The target is a MIP18 family-like domain-containing protein from Bacilli.

Target sequence: MDEALKENLIGALENVIDPELGIDIVNLGLIYDVDLNEEGTAIVTMTLTAMGCPLAGHIEADVKAALSDIPEVKDTQVNIVWSPPWSKDKMSRYAKIALGIPD

Starting nanobody binder, numbered sequentially along the chain: AVQLQASGGGFVQPGGSLRLSCAASGFKFSAYNMGWFRQAPGKEREFVSYILAGPDRKYYEDSVKGRFTISRDNSKNTVYLQMNSLRAEDTATYYCAAEKPRLGDEPGPYYWGQGTQVTVSS

Modelled complex:
């Protein structure tokens, strides 16, 4: 997958908002990898915050919807993983500022 | 090599306006969150404004809301800060910054530009 397409996929994922925090899942540091195979399947490897288990289906559906707008994406597979565990240190500086979290 | 070149600072009276520009090179500009920070003498660097890479989403420090506007032009690799209704407390060196959102444990690249001085005084 070329880097321009990868960046487009990541940009689309910035539209997926964690409903408890109000920050997108990319800036929260929840996305571990994004890839697109030759069959047009986007493969998103991501985690959730420690309290995010009940929201997994909601966030997964929003990920699939956000990537469905990308012409090269025919299908989306979301892999929720728990290792490495998420921590606030994975957030972008934008996300920390927006949430009032000190570095 | 990464370069962030901030310009547009100067001397202005209270109530005046300035427009800062930050021209970027050496990275994929459209993939980076862009931001403005400022530092007055004897104070820590403080956040002013961010604009996200993907969606057109902007964030402002409370004291500048309604007076400052951040914008970006990806075709020119440039981020702007329009500063209106300037006050003496806005006097600072203004810095632009670029941040790629993190993926997993890999640290996101983060770059600072050279600052441009803004002085608001009667």
């Amino acid at each position: 997958m070329d880097e321009a397409l990868k960046e487009n996929l990541i940009g689309a994922l910035e539209n997926v908002i964690d409903p408890e925090l109000g920050i997108d899942i990319v800036n929260l540091g929840l996305i571990y990898d994004v890839d697109l195979n030759e069959e047009g399947t986007a493969i998103v490897t991501m985690t959730l915050t420690a309290m995010g288990c009940p929201l997994a289906g909601h966030i997964e559906a929003d990920v699939k919807a956000a990537l469905s707008d990308i012409p090269e994406v025919k299908d989306t597979q979301v892999n929720i993983v728990w290792s490495p565990p998420w921590s606030k240190d994975k957030m972008s500086r934008y996300a920390k500022i927006a949430l009032g979290i000190p570095d | 090599a990464v370069q962030l070149q901030a310009s547009g600072g100067g001397f202005v009276q209270p109530g005046g306006s300035l427009r800062l520009s930050c021209a970027a090179s050496g990275f994929k500009f459209s993939a980076y969150n862009m931001g403005w920070f400022r530092q007055a003498p004897g104070k820590e660097r403080e956040f002013v404004s961010y604009i996200l890479a993907g969606p057109d989403r902007k964030y402002y420090e409370d004291s500048v809301k309604g007076r400052f506007t951040i914008s970006r032009d990806n075709s020119k690799n440039t981020v702007y800060l329009q500063m209106n209704s300037l006050r003496a407390e806005d006097t600072a060196t203004y810095y632009c910054a670029a941040e790629k959102p993190r993926l997993g444990d890999e640290p996101g690249p983060y770059y600072w530009g050279q600052g441009t001085q803004v002085t608001v005084s009667s």

All structures and binding effects below are computed predictions, not measurements.

## Design 1

Problem: Would Tyr110Arg, in CDR3, strengthen the binder's grip on the target?

Solution: No, the predicted grip weakens, so the starting binder remains the parent sequence. Tyr110 rests against target Arg93, whereas the mutant cannot be placed reliably. Repulsion between the two arginines is a plausible cause.

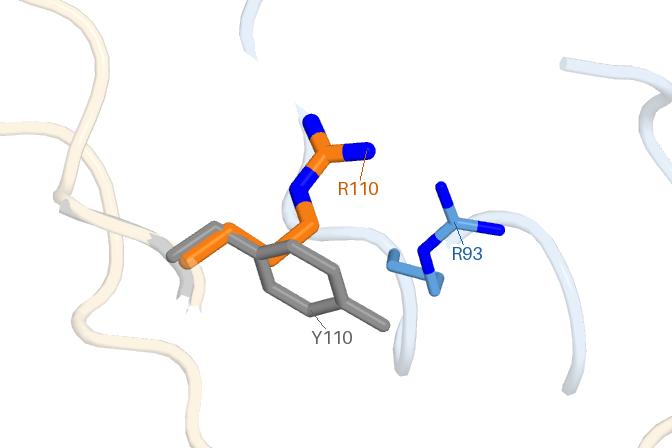
Tyr110Arg beside target Arg93, with the old side chain gray, the new one orange and the target blue. In every panel, a dashed line is a polar contact in that particular model; the text follows the consensus of the predictions, so the two can differ.

## Design 2

Problem: Predict the effect of Arg102Trp, in CDR3, on complex formation.

Solution: Complex formation is predicted to be disfavoured, and the mutation is dropped. Arg102 lies against target Lys90. Tryptophan removes a pairing of like charges, yet no dependable binding arrangement emerges. Its rigid ring may fit less easily than a flexible chain.

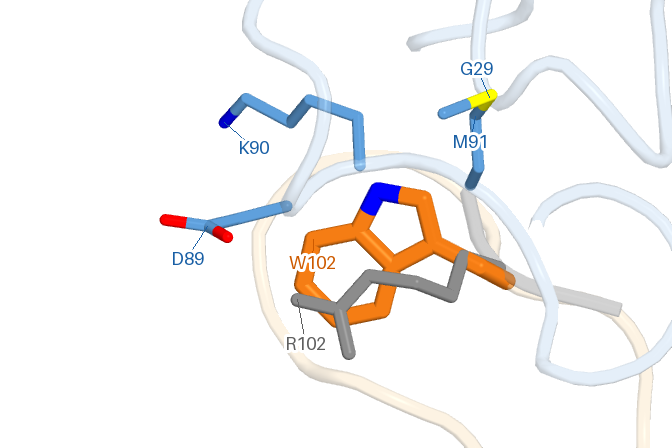
Arg102Trp near target Asp89, Lys90 and Met91.

## Design 3

Problem: Does Leu52Glu, in CDR2, make the binder stickier?

Solution: No, it is predicted to be far less sticky, and leucine stays. Leu52 contacts target Tyr94, while the mutant's placement is uncertain. Burying a charge beside that aromatic ring is probably costly.

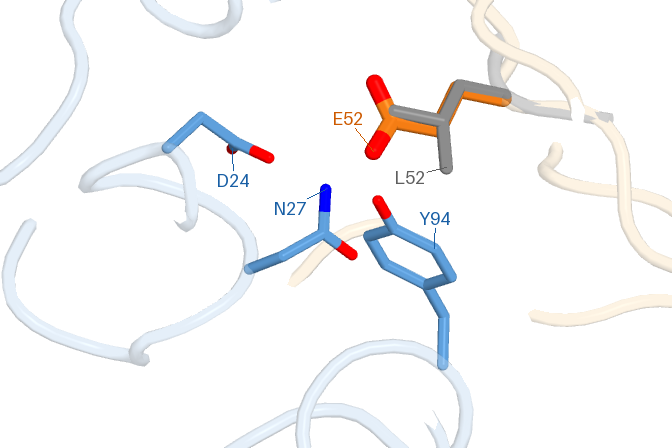
Leu52Glu overlaid on the parent's pose, with target Asp24, Asn27 and Tyr94.

## Design 4

Problem: Say what Pro55Arg, in CDR2, does to the interaction.

Solution: It loosens the modelled interaction and is not kept. Proline touches target Glu14, whereas arginine meets target Asn15. Binder Tyr59 gains a hydrogen bond to the backbone of target Asp24, and binder Pro101 reaches target Glu14. These gains may not repay the loss of proline's contact and rigidity.

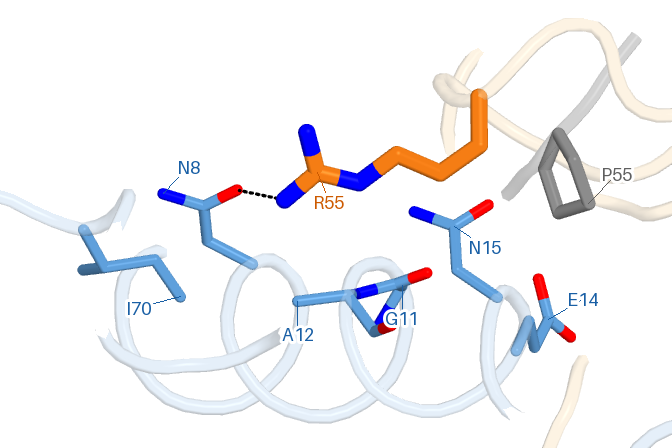
Pro55Arg near target Gly11, Glu14 and Asn15.

## Design 5

Problem: Would Asn33Leu/Gly54Ser, in CDR1 and CDR2, strengthen the grip?

Solution: Yes, predicted binding strengthens, and this becomes the parent sequence. Position 33 trades a hydrogen bond to target Asn27 for packing against target Tyr94. Position 54 keeps its backbone hydrogen bond to target Glu14. Binder Pro55 loses contact with that glutamate, and binder Asp105 loses its salt bridge to target Lys90. Extra nonpolar cover for the tyrosine could explain the gain, but neither mutation is tested alone.

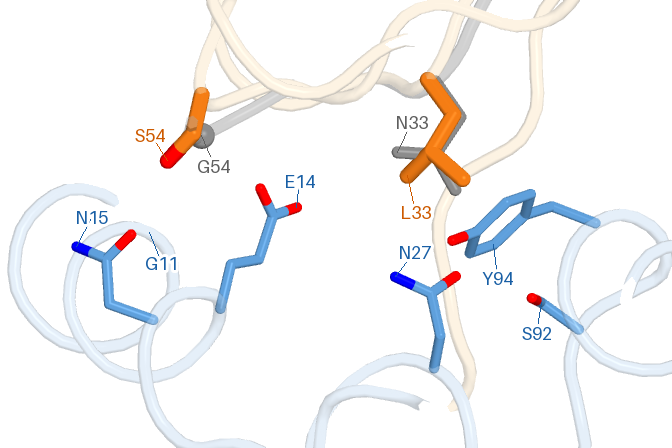
Asn33Leu/Gly54Ser with target Glu14, Asn27 and Tyr94.

## Design 6

Problem: Predict how Leu52Phe, in CDR2, affects complex formation.

Solution: The complex is predicted to form less readily, so the parent stands. Phenylalanine still meets target Tyr94, and binder Gly104 gains a backbone hydrogen bond with target Tyr32. However, binder Ser54 loses its bond to target Glu14, suggesting that the larger ring displaces CDR2.

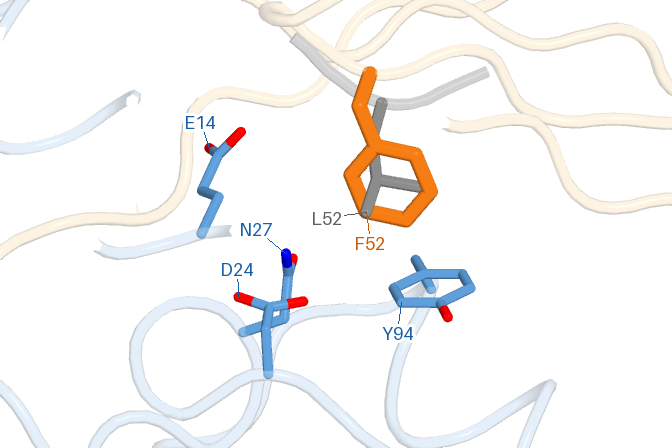
Leu52Phe among target Glu14, Asp24, Asn27 and Tyr94.

## Design 7

Problem: Does Ala53Tyr, in CDR2, make the binder stickier?

Solution: No, it is computed to be less sticky and is set aside. Alanine only grazes target Glu14, while tyrosine presses against both Gly11 and Glu14 on the target helix. The added contact does not explain the decline, though the ring may be awkward to accommodate.

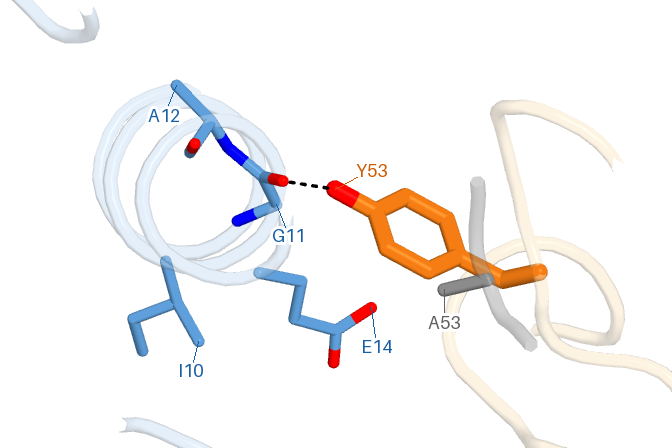
Ala53Tyr beside target Gly11 and Glu14.

## Design 8

Problem: Say what Gly104Arg, in CDR3, does to the interaction.

Solution: It greatly loosens the predicted interaction, and glycine is retained. Gly104 forms a backbone-to-backbone hydrogen bond with target Ile31. With arginine, no trustworthy complex emerges. Such a close approach may depend on glycine's small size or conformational freedom.

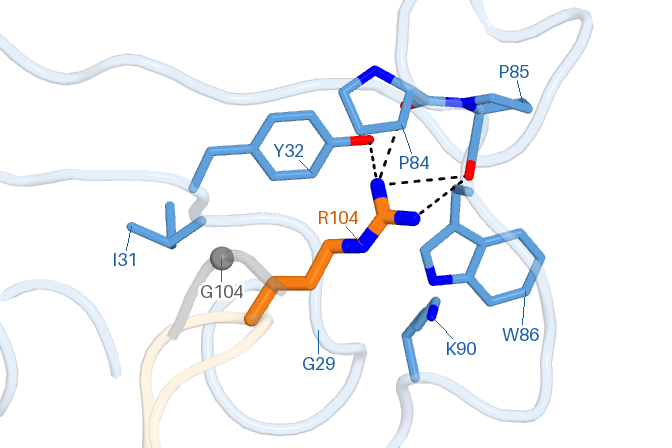
Gly104Arg near target Ile31, Tyr32, Trp86 and Lys90.

## Design 9

Problem: Would Pro101Asn, in CDR3, strengthen the grip?

Solution: No, the modelled grip weakens, and the parent is unchanged. Proline sits against target Val26 and Asn27. Asparagine keeps the Val26 contact and hydrogen bonds to target Glu14. Binder Arg102 no longer sits close to the like charge of target Lys90, but binder Arg57 loses its salt bridge to target Asp24, and binder Tyr59 leaves target Ala98. Proline may hold a loop shape that supports the wider interface.

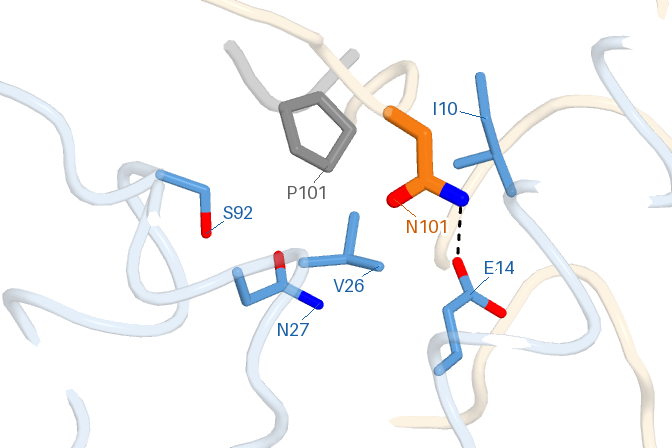
Pro101Asn with target Glu14, Val26 and Asn27.

## Design 10

Problem: Predict the effect of Leu33Val/Leu52Trp, in CDR1 and CDR2, on complex formation.

Solution: Complex formation is predicted to be strongly disfavoured, so both leucines stay. Each touches target Tyr94 in the parent, while the mutant has no reliable placement. Shortening one side chain and enlarging the other may spoil their shared fit, although their effects cannot be separated.

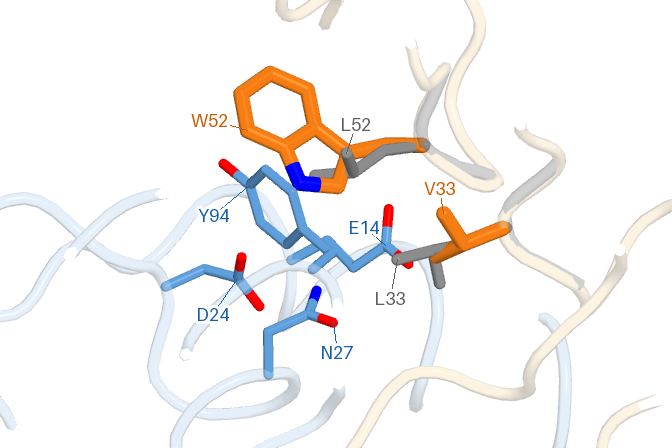
Leu33Val/Leu52Trp overlaid on the parent's pose, with target Glu14, Asn27 and Tyr94.

## Design 11

Problem: Does Pro109Ile, in CDR3, make the binder stickier?

Solution: Yes, it is predicted to be stickier, and Ile109 joins the parent sequence. Neither residue makes lasting contact with the target, so contacts do not explain the gain. An indirect effect on loop shape is possible.

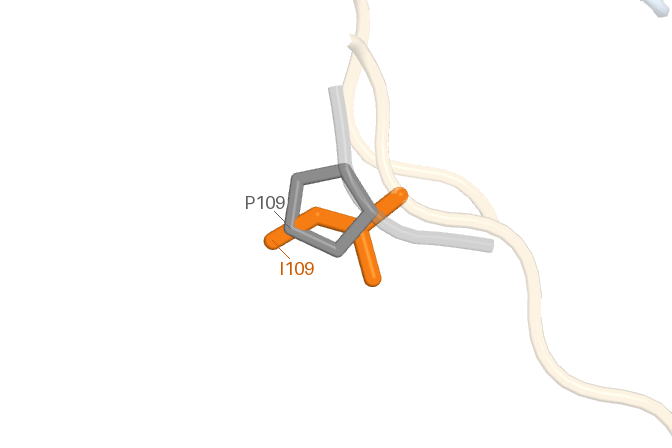
Pro109Ile, with no target residue near enough to draw.

## Design 12

Problem: Say what Ala53Ile, in CDR2, does to the interaction.

Solution: It tightens the computed interaction and is carried forward. Where alanine only brushes target Glu14, isoleucine nestles against it and adds a hydrogen bond through its own backbone. Its branched side chain may settle the loop against the helix in a way that tyrosine's ring does not.

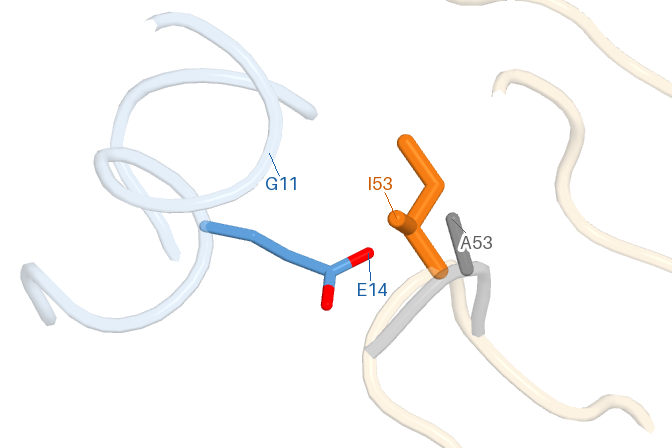
Ala53Ile beside target Gly11 and Glu14.

## Design 13

Problem: Would Lys28Thr/Ile53Arg, in CDR1 and CDR2, strengthen the grip?

Solution: No, predicted binding stays roughly where it was, and the parent is kept. Threonine gives up Lys28's salt bridge to target Glu7. Arg53 forms its own salt bridge to Glu7, hydrogen bonds to that residue's backbone and preserves isoleucine's contacts with target Glu14. Binder Ser54 loses its bond to Glu14. Gains and losses may simply cancel.

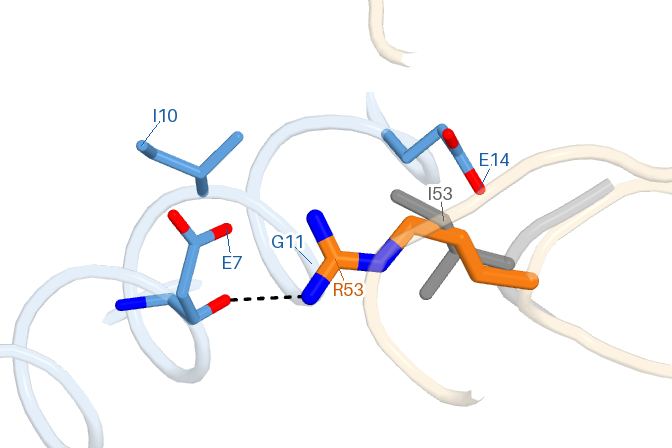
Ile53Arg with target Glu7, Ile10, Gly11 and Glu14.

## Design 14

Problem: Predict how Leu33Asn/Gly104Tyr, in CDR1 and CDR3, affects complex formation.

Solution: The complex is predicted to be far less favourable, and the pair is discarded. Position 33 exchanges packing against target Tyr94 for a hydrogen bond to target Glu14. Tyr104 keeps the backbone bond with target Ile31, adds one to target Lys90, and touches target Tyr32, Pro84 and Lys90.

Other contacts shift too. Binder Phe47 moves from target Ile97 to Tyr94, and binder Tyr59 gains contact with target Ile23 and a bond to the backbone of target Asp24. Binder Leu52 loses target Tyr94, and binder Ser54 loses its bond to target Glu14. The new contacts seem to come at the expense of the overall fit, though neither mutation can be blamed alone.

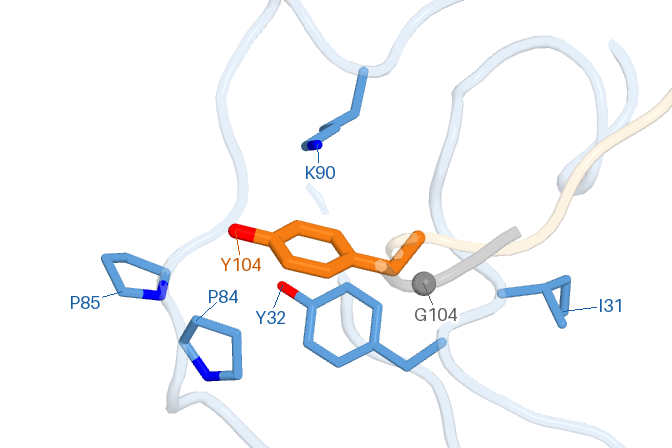
Gly104Tyr among target Ile31, Tyr32, Pro84 and Lys90.

## Design 15

Problem: Does Tyr32Phe, in the binder's CDR1, make it stickier?

Solution: No, it is expected to be about equally sticky, so tyrosine remains. Neither ring engages the target steadily, which suggests that the hydroxyl contributes little to the interface.

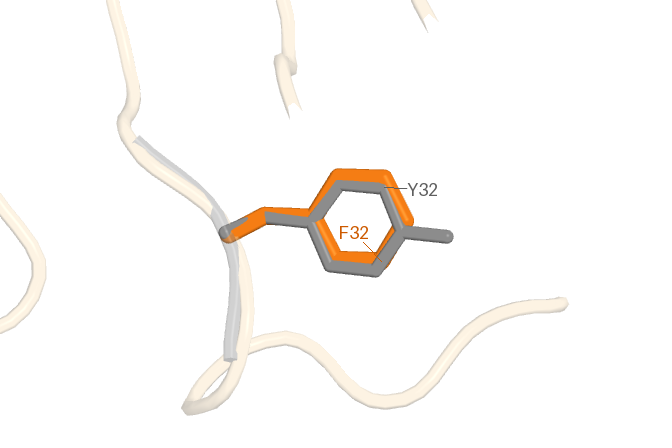
Binder mutation Tyr32Phe, with no target residue within drawing range.

## Design 16

Problem: Say what Tyr110Leu, in CDR3, does to the interaction.

Solution: Nothing notable happens: the predicted interaction holds, and the parent is retained. Tyrosine leans on target Arg93, whereas leucine scarcely reaches it. That packing appears dispensable, so the earlier penalty for arginine here more likely reflects charge than loss of the ring.

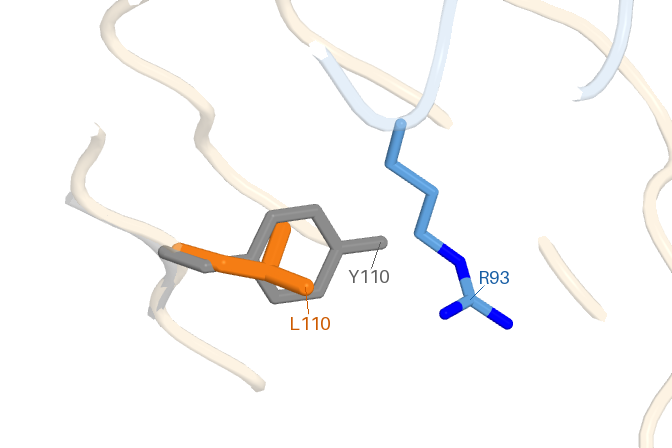
Tyr110Leu beside target Arg93.

## The final design

The best design carries Asn33Leu/Ala53Ile/Gly54Ser/Pro109Ile and is predicted to bind far better than the starting nanobody, with a confidently modelled interface.

Final sequence: AVQLQASGGGFVQPGGSLRLSCAASGFKFSAYLMGWFRQAPGKEREFVSYILISPDRKYYEDSVKGRFTISRDNSKNTVYLQMNSLRAEDTATYYCAAEKPRLGDEPGIYYWGQGTQVTVSS

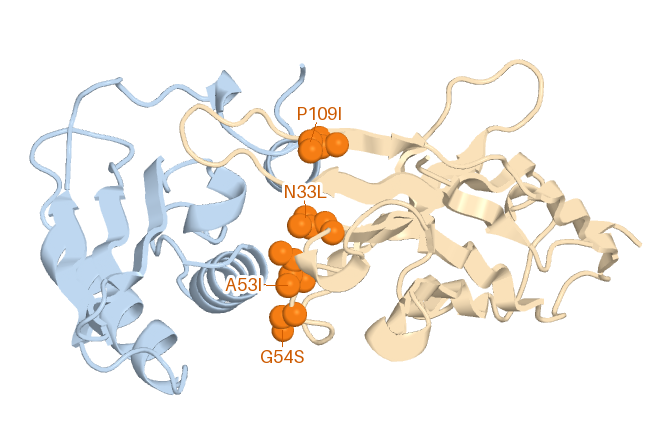
The final complex, with the target pale blue, the binder pale orange and side chains that differ from the start as orange spheres.

## What this target wants

The predictions favour nonpolar cover for the target helix bearing Tyr94, Ile97 and Ala98. Binder Leu33, Tyr50, Leu52 and Tyr59 surround Tyr94, while framework Phe37 and Phe47 meet Ile97. Leucine fares best among the residues tried at 52. It also appears to suit 33, although that position changes only in paired mutations.

Target Glu14 takes backbone hydrogen bonds from binder Ile53 and Ser54, with isoleucine preferred to alanine or tyrosine at 53. Positive binder side chains meet the nearby acids: Arg57 pairs with target Asp24, and Lys28 with target Glu7, a role that Arg53 may be able to take over.

In CDR3, binder Glu99 bonds to the backbone of target Arg93 and Tyr94, and binder Leu103 covers target Ile10 and Ile31, though neither is varied. The models favour keeping Pro101, Arg102 and especially Gly104, and prefer isoleucine to proline at 109 despite its lack of steady contact. Position 110 accepts tyrosine or leucine.

The predictions argue against a negative charge or an aromatic ring at binder position 52, tryptophan at 102, bulk at 104, and arginine at 55 or 110. They also caution against adding local contacts that unsettle the rest of the interface.